# Antibody Fv designs against the putative alpha-neurotoxin RjAa16

The target is the putative alpha-neurotoxin RjAa16 from Rhopalurus junceus.

Target sequence (residues unprefixed): KEGYPVDWGNCKYECMSDAYCKDLCVDRKAKSGYCYKLNWFCYCEGLPDDSPIKTNGHCRPGGRRK

Starting Fv (heavy chain H: and light chain L:, each numbered sequentially): VH: QVQLQESGPGLVKPSETLSLTCTVSGGEYDFDSYRWGWIRQPPGKGLEWIGSIYRRDLTFYNPSLKSRVTISVDTSKNQFSLKMNSMTAADTAVYYCARIRYEDYESNPDYFIRYIDYWGQGTLVTVSS VL: QSALTQPPSVSGAPGQRVAISCTGSSANIGAGTYFHWYQQLPRTAPKLLIYGNNKRPSGVPDRFSGSQSGTSASLVITGLQPEDEADYFCQSFLSDVNLYVFGTGTKVTVL

Modelled complex:
């Protein structure tokens, strides 16, 4: 599957370079990735089906659920 | 609550370098999940964005100031800093540090908003001979 | 760099309604769909008042409201109170160029 990878807070990863996002996506077992130049977030292609990607829900930077 | 506090000299001579530090305290948060920014306001005038930093190394500068601005982070101290070279009288202003949050605004994952959720108290920097 | 245009001042008596416009243009502001507002009380730092066009952070009274239409935004204060006397700034973020754009500022005077 493809989409924006998210951190623990359901926040997308900001970027400035394709290389950064490719490394991030490959580390998450994607086939490829790039820095989407219209919004400057990392986008991954070929992720495992169970890998978390952005769908609905708020980004909660630094927040934890109890 | 998160609190931001600027520190540094209030007087800088022309052509010298301004150096300010912002100390972030309070709250539970992931420092790397936010942009940390600097904004200035000349006395009696409007607000001008200077720049921001994300995750210790991704810097975003106002193009009009980019050649003379550097922003850096020391996360071990919960601090980030501004250096601005070649100061002139036109740079006299109150300097604010800020926390910048992104948030999903719509149900479409392509969309987001980005705004300042906390401002520092501000520090006046006067450039005078 | 581009600025968002606001009236320099508006005034009203206590209890009245005032509105502050914030205007970009399609030539200058490509992402003027989402606007944020900051209140700056005299001799203090700005404080977030409205974000995402119309959302209020916790602690902001509901007499403050925001809206957006096209490349313009509006901040409305109903039931104007003396403590609302302040400068108000709108802000937008241009994501394609990573640029923060502030409005020119509006002083609200309570008569």
């Amino acid at each position: 599957k493809e989409g924006y990878p998210v951190d623990w807070g359901n926040c997308k990863y900001e970027c400035m370079s394709d290389a950064y996002c490719k490394d991030l996506c490959v580390d998450r077992k994607a086939k490829s990735g790039y820095c989407y130049k219209l919004n400057w977030f990392c986008y991954c292609e070929g992720l495992p089906d169970d890998s978390p990607i952005k769908t609905n829900g708020h980004c909660r930077p630094g927040g934890r659920r109890k | 609550q998160v609190q931001l506090q600027e520190s540094g000299p209030g007087l800088v001579k022309p052509s010298e370098t301004l150096s300010l530090t912002c100390t972030v305290s309070g709250g539970e948060y992931d420092f790397d999940s936010y942009r940390w920014g600097w904004i200035r306001q000349p006395p009696g005038k409007g607000l001008e964005w200077i720049g921001s930093i994300y995750r210790r190394d991704l810097t975003f500068y106002n193009p009009s100031l980019k050649s003379r601005v550097t922003i850096s982070v020391d996360t071990s101290k919960n601090q980030f800093s501004l250096k601005m070279n070649s100061m002139t009288a036109a740079d006299t202003a109150v300097y604010y540090c800020a926390r910048i949050r992104y948030e999903d605004y719509e149900s479409n994952p392509d969309y987001f908003i980005r705004y300042i959720d906390y401002w520092g108290q501000g520090t006046l920097v006067t450039v005078s001979s | 760099q581009s600025a968002l245009t606001q009236p320099p001042s508006v005034s009203g008596a206590p209890g009245q309604r005032v509105a502050i416009s914030c205007t970009g243009s399609s030539a200058n502001i490509g992402a003027g769909t989402y606007f944020h507002w900051y209140q700056q009380l005299p001799r203090t730092a700005p404080k977030l008042l409205i974000y995402g066009n119309n959302k209020r952070p916790s602690g902001v009274p509901d007499r403050f409201s925001g809206s957006q239409s096209g490349t313009s935004a509006s901040l409305v204060i109903t039931g104007l109170q003396p403590e609302d006397e302040a400068d108000y700034f709108c802000q937008s973020f241009l994501s394609d160029v990573n640029l923060y754009v502030f409005g020119t500022g509006t002083k609200v005077t309570v008569l």

All structures and binding outcomes here are computed predictions, and none comes from an experiment.

## H:Y105D and H:E106S

Together, H:Y105D and H:E106S in CDR-H3 are predicted to improve binding, and this design becomes the current lead. Neither original residue holds a steady contact with the target. Afterward H:D105 still has none and H:S106 only grazes N56, so the contacts do not explain the gain.

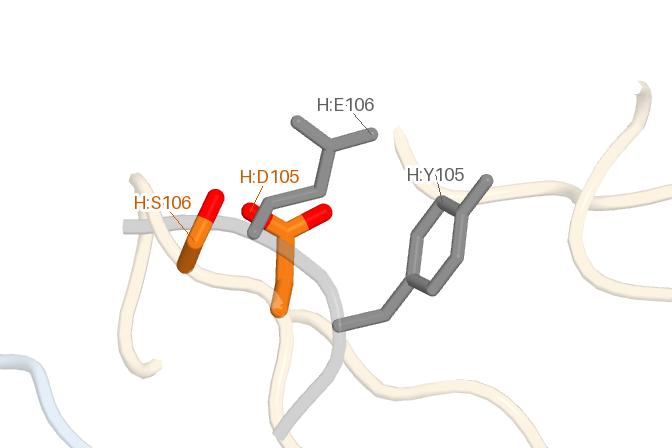
H:Y105D and H:E106S, with old side chains gray and new ones orange; target residues, blue in the close-ups, are too distant to appear here. The close-ups each come from a single predicted structure, whose polar contacts are dashed; the description keeps to bonds found in a majority of the models.

## H:F60R and H:R114F

Making H:F60R in CDR-H2 and H:R114F in CDR-H3 leaves predicted binding about the same, so neither is kept. H:R114 gives up its salt bridge to E14 and, as phenylalanine, rests against F41. Position H:60 goes the other way, trading contact with M16 for a salt bridge to E14. The exchanges may simply cancel.

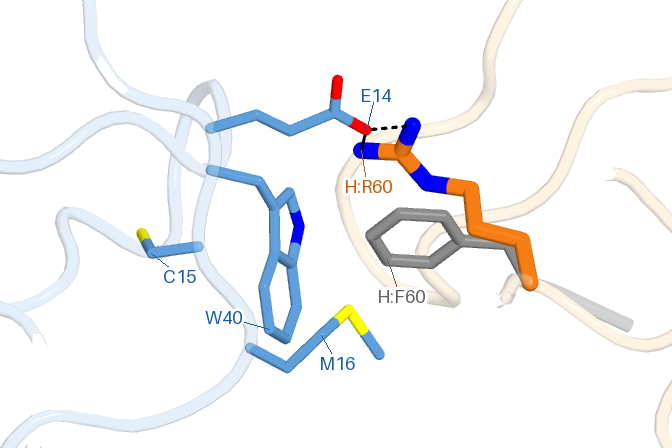
H:F60R with target residues E14, C15, M16 and W40.

## H:Y29F, H:R35E and H:L58I

The combination of H:Y29F, H:R35E and H:L58I is predicted to impair binding severely and is dropped. The Fv can no longer be placed reliably. In the current lead, H:Y29 has no stable contact, H:L58 lies against E14 and M16, and H:R35 in CDR-H1 forms a salt bridge with E14. Reversing that charge beside a carboxylate is the likeliest cause, though it is not tested alone.

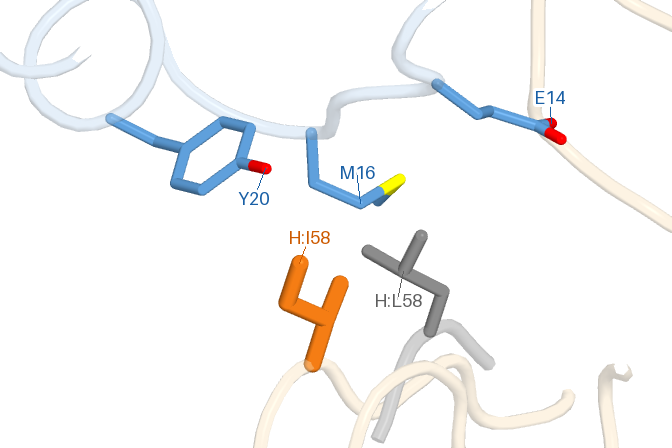
H:L58I with E14, M16 and Y20.

## H:D104G and L:S95I

With H:D104G and L:S95I, the Fv is predicted to bind much worse, and the current lead stands. Again no dependable binding mode emerges. Glycine removes a CDR-H3 carboxylate that pairs with K54 and hydrogen-bonds to the C59 backbone. In CDR-L3, isoleucine cannot replace the serine's hydrogen bond to the L38 backbone. Either loss could matter.

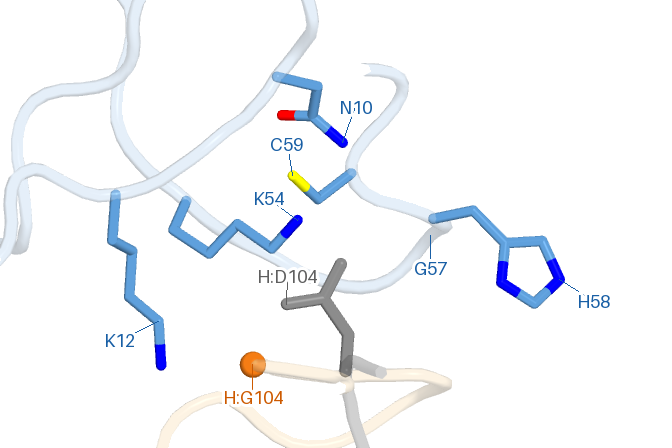
H:D104G, laid onto the earlier pose, with K12, K54, H58 and C59.

## H:Y54N and L:N98Y

Pairing H:Y54N with L:N98Y is computed to be favorable, and both carry forward. In CDR-H2, a ring resting against E14 becomes an amide that hydrogen-bonds to it. In CDR-L3, an asparagine that only brushes W40 becomes a tyrosine that lies against the indole and also hydrogen-bonds to E14. Better polar partners for E14 plausibly outweigh the loss of the L:D96 backbone bond to W40.

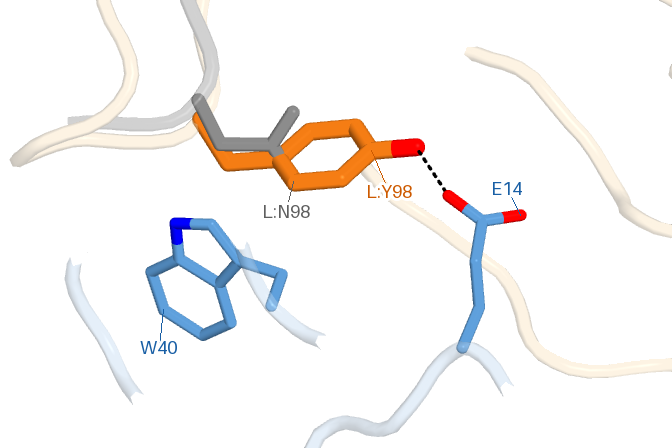
L:N98Y with E14 and W40.

## H:Y111P, H:F112V and L:F93W

H:Y111P, H:F112V and L:F93W are together expected to help, giving a new lead. H:P111 meets L38, whereas the tyrosine only skimmed K12, and the smaller H:V112 retains contact with N39 and F41. L:W93 reaches N39 and W40, where the phenylalanine had no lasting contact.

The Fv also shifts. H:R56 and H:D104 gain hydrogen bonds to the K12 backbone, while others, including H:N54 to E14, disappear. Fuller coverage of the L38–F41 stretch may contribute, but no single mutation can take the credit.

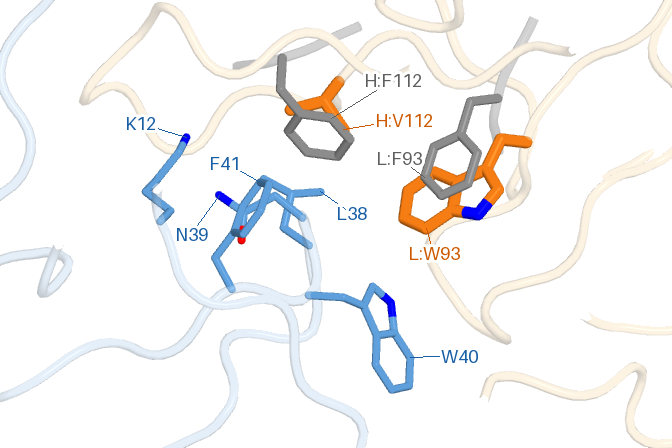
H:F112V and L:F93W with L38, N39, W40 and F41.

## H:N54Y, L:S95D and L:Y98F

Introducing H:N54Y, L:S95D and L:Y98F is computed to be strongly unfavorable, and none is retained. Position H:54 is marginal to E14 either way. L:F98 still contacts M16 and W40 but lacks the hydroxyl that bonded to E14, while L:D95 keeps the backbone bond to W40 and loses contact with L38. H:R56 also lets go of D7, K12 and Y13, so the damage may be spread across the interface.

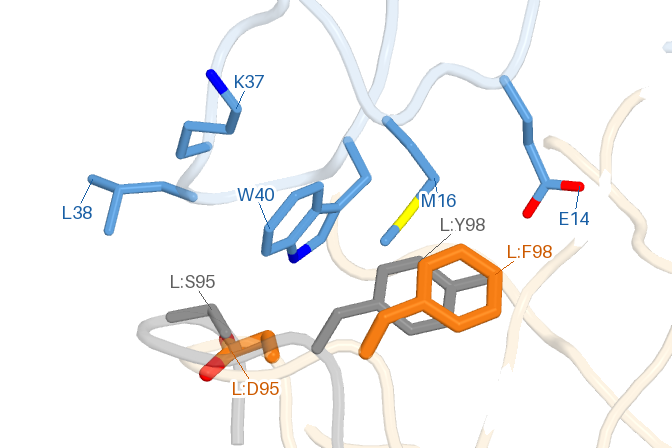
L:Y98F and L:S95D with E14, M16, L38 and W40.

## H:D30W, H:D104I and L:S95Q

The design carrying H:D30W, H:D104I and L:S95Q is expected to hurt binding badly and is set aside. Position H:30 has no steady contact before or after, and L:Q95 preserves the serine's contacts. The clear local change is at H:104, where aspartate bridges K12 and K54 and makes backbone bonds with K12, K54 and C59. Isoleucine merely leans on the lysines, probably leaving their charges poorly compensated. The pose moves, and H:R55 and H:R56 lose their salt bridges to D7.

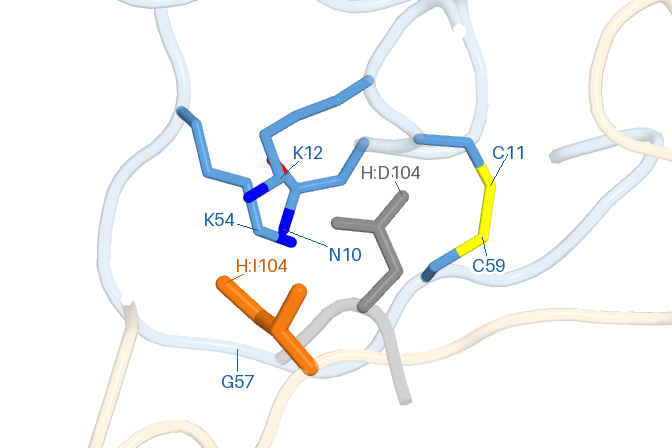
H:D104I with K12, K54 and C59.

## H:D105I and H:D110F

H:D105I with H:D110F is predicted to bind worse, so the current lead stays. H:D105, which by now engages the target, keeps its backbone bond to G57 as isoleucine but exchanges a hydrogen bond to H58 for nonpolar contact. H:F110 reaches L38, where the aspartate only brushed N39. That added packing apparently fails to repay the lost polar contacts, which include those of H:R56 with D7 and K12 and of H:S107 with N56.

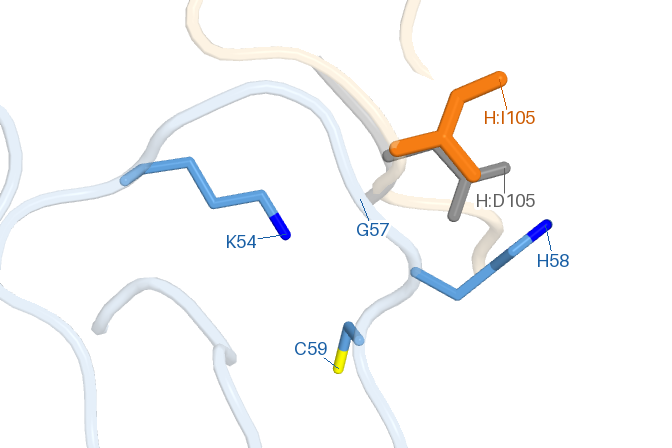
H:D105I with K54, G57, H58 and C59.

## H:R56E and H:P109K

The mutations H:R56E and H:P109K are computed to be roughly neutral and are not adopted. Glutamate abandons the arginine's contacts with D7, K12 and Y13. H:K109 keeps the proline's contact with Y36, adds Y43 and hydrogen-bonds to Y34. These gains may offset the loss, or H:R56 may matter less than its contacts suggest.

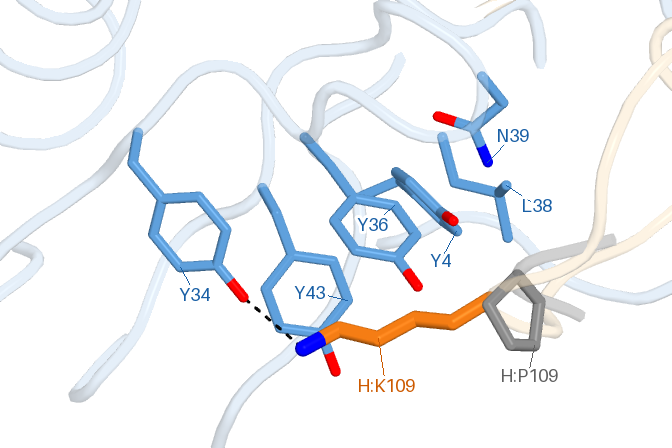
H:P109K with Y34, Y36 and Y43.

## H:L58K, H:S107E and L:Y98R

Combining H:L58K, H:S107E and L:Y98R is predicted to impair binding sharply, and the design is discarded. Its pose is too uncertain to read new contacts from. In the current lead, H:L58 is peripheral, H:S107 sits against K54 and T55 and hydrogen-bonds to N56, and L:Y98 engages E14, M16 and W40. Long charged side chains may fit the latter two sites poorly.

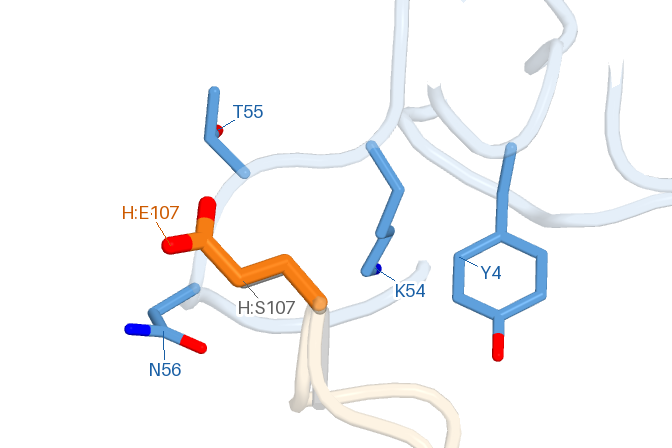
H:S107E with Y4, K54, T55 and N56.

## H:I100L and H:N108S

With H:I100L and H:N108S in CDR-H3, the Fv is predicted to bind better and takes over as the current lead. Position H:100 makes no steady contact with either side chain, and H:108 remains at the fringe of Y4 and N39. The contacts offer no explanation, although an effect on loop conformation is possible.

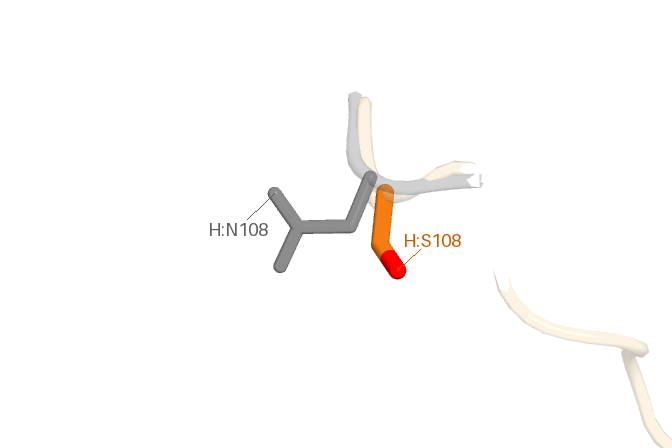
H:N108S, with no target residue near enough to be drawn.

## H:S106E and L:W93I

H:S106E plus L:W93I is expected to hurt considerably, and both are left behind. H:S106 bonds to K12 through its backbone, whereas glutamate only grazes G57 and H58. Isoleucine at L:93 loses the tryptophan's contact with W40, and the pose shifts. The result suggests a preference for a small residue at H:106, a large aromatic at L:93, or both.

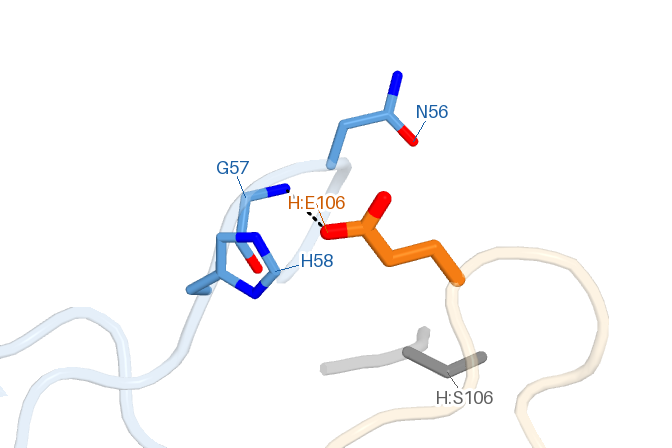
H:S106E with N56, G57 and H58.

## H:D104T and H:S106R

The pair H:D104T and H:S106R is computed to be unfavorable, leaving the current lead in place. Threonine loses the salt bridges to K12 and K54 and the backbone bonds around them, and arginine loses the serine's backbone bond to K12. Removing an acid and adding a base beside these lysines is probably a poor electrostatic match.

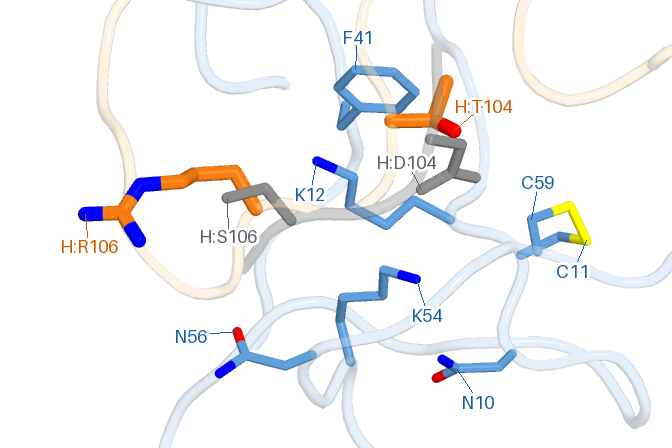
H:D104T and H:S106R with K12, K54, N56 and C59.

## H:D104I, H:D105T and H:P109Y

Applied together, H:D104I, H:D105T and H:P109Y are predicted to impair binding greatly and are not carried forward. The H:D104 network and the H:D105 backbone bond to G57 vanish, leaving both replacements just brushing H58. H:Y109 loses the proline's contact with Y36. Neighboring H:S106 and H:S107 also lose backbone bonds, suggesting that this stretch of CDR-H3 disengages as a unit.

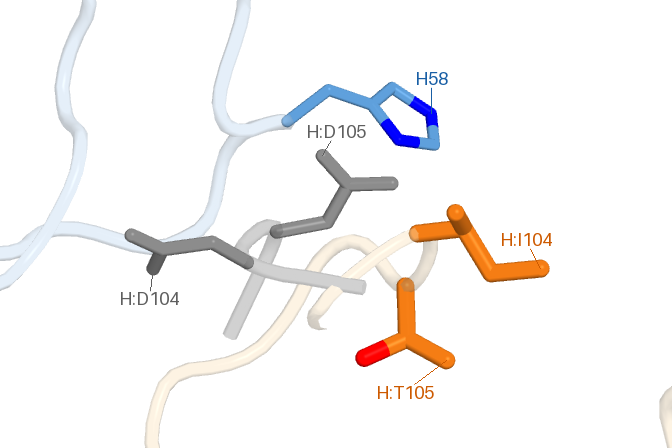
H:D104I and H:D105T near H58, with the old binder laid onto the new pose.

## H:Y102I, H:S107D and H:I113P

The set H:Y102I, H:S107D and H:I113P is predicted to improve binding and is kept. H:I102 preserves the tyrosine's contacts with E14 and F41, and position H:113 remains without a steady contact. H:D107 loses the serine's side-chain bond to N56 but keeps the backbone bond and stays against K54 and T55. H:S106 now hydrogen-bonds to N56, and the H:P109 backbone to N39. Extra negative charge near K54 or a stiffer loop could contribute.

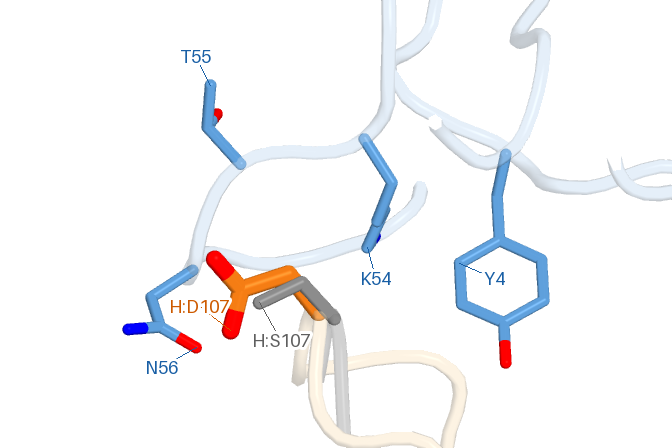
H:S107D with Y4, K54, T55 and N56.

## What the predictions favor

That design is the best overall, predicted to bind far better than the starting Fv and with a confidently modelled interface.

Final sequence: VH: QVQLQESGPGLVKPSETLSLTCTVSGGEYDFDSYRWGWIRQPPGKGLEWIGSINRRDLTFYNPSLKSRVTISVDTSKNQFSLKMNSMTAADTAVYYCARLRIEDDSDSPDPVPRYIDYWGQGTLVTVSS VL: QSALTQPPSVSGAPGQRVAISCTGSSANIGAGTYFHWYQQLPRTAPKLLIYGNNKRPSGVPDRFSGSQSGTSASLVITGLQPEDEADYFCQSWLSDVYLYVFGTGTKVTVL

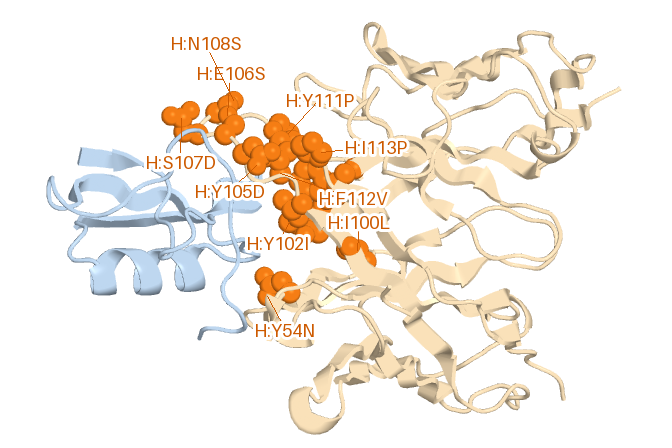
The final complex, with the target pale blue, the Fv pale orange and side chains that differ from the start as orange spheres.

Because mutations always come in groups, preferences at single positions are inferences. The most consistent is for aspartate at H:104, bridging K12 and K54; every design that replaces it is predicted to bind worse. Short polar residues follow it, with H:D105, H:S106 and H:D107 hydrogen-bonding along N56, G57 and H58.

Around E14, the predictions favor cations and hydrogen-bond donors, here H:R35, H:R114 and L:Y98. The L38–F41 stretch suits aromatics at L:93 and L:98 against W40, serine at L:95 beside L38, and aliphatic H:I102 and H:V112 against F41. H:R55 and H:R56 pair with D7, though H:R56 appears negotiable, and the final model adds contacts to R64, including a salt bridge from H:D57.

The predictions argue against an acid at H:35, hydrophobic replacements for H:D104 or H:D105, long charged side chains at H:106 or H:107, and giving up the indole of L:W93 or the hydroxyl of L:Y98.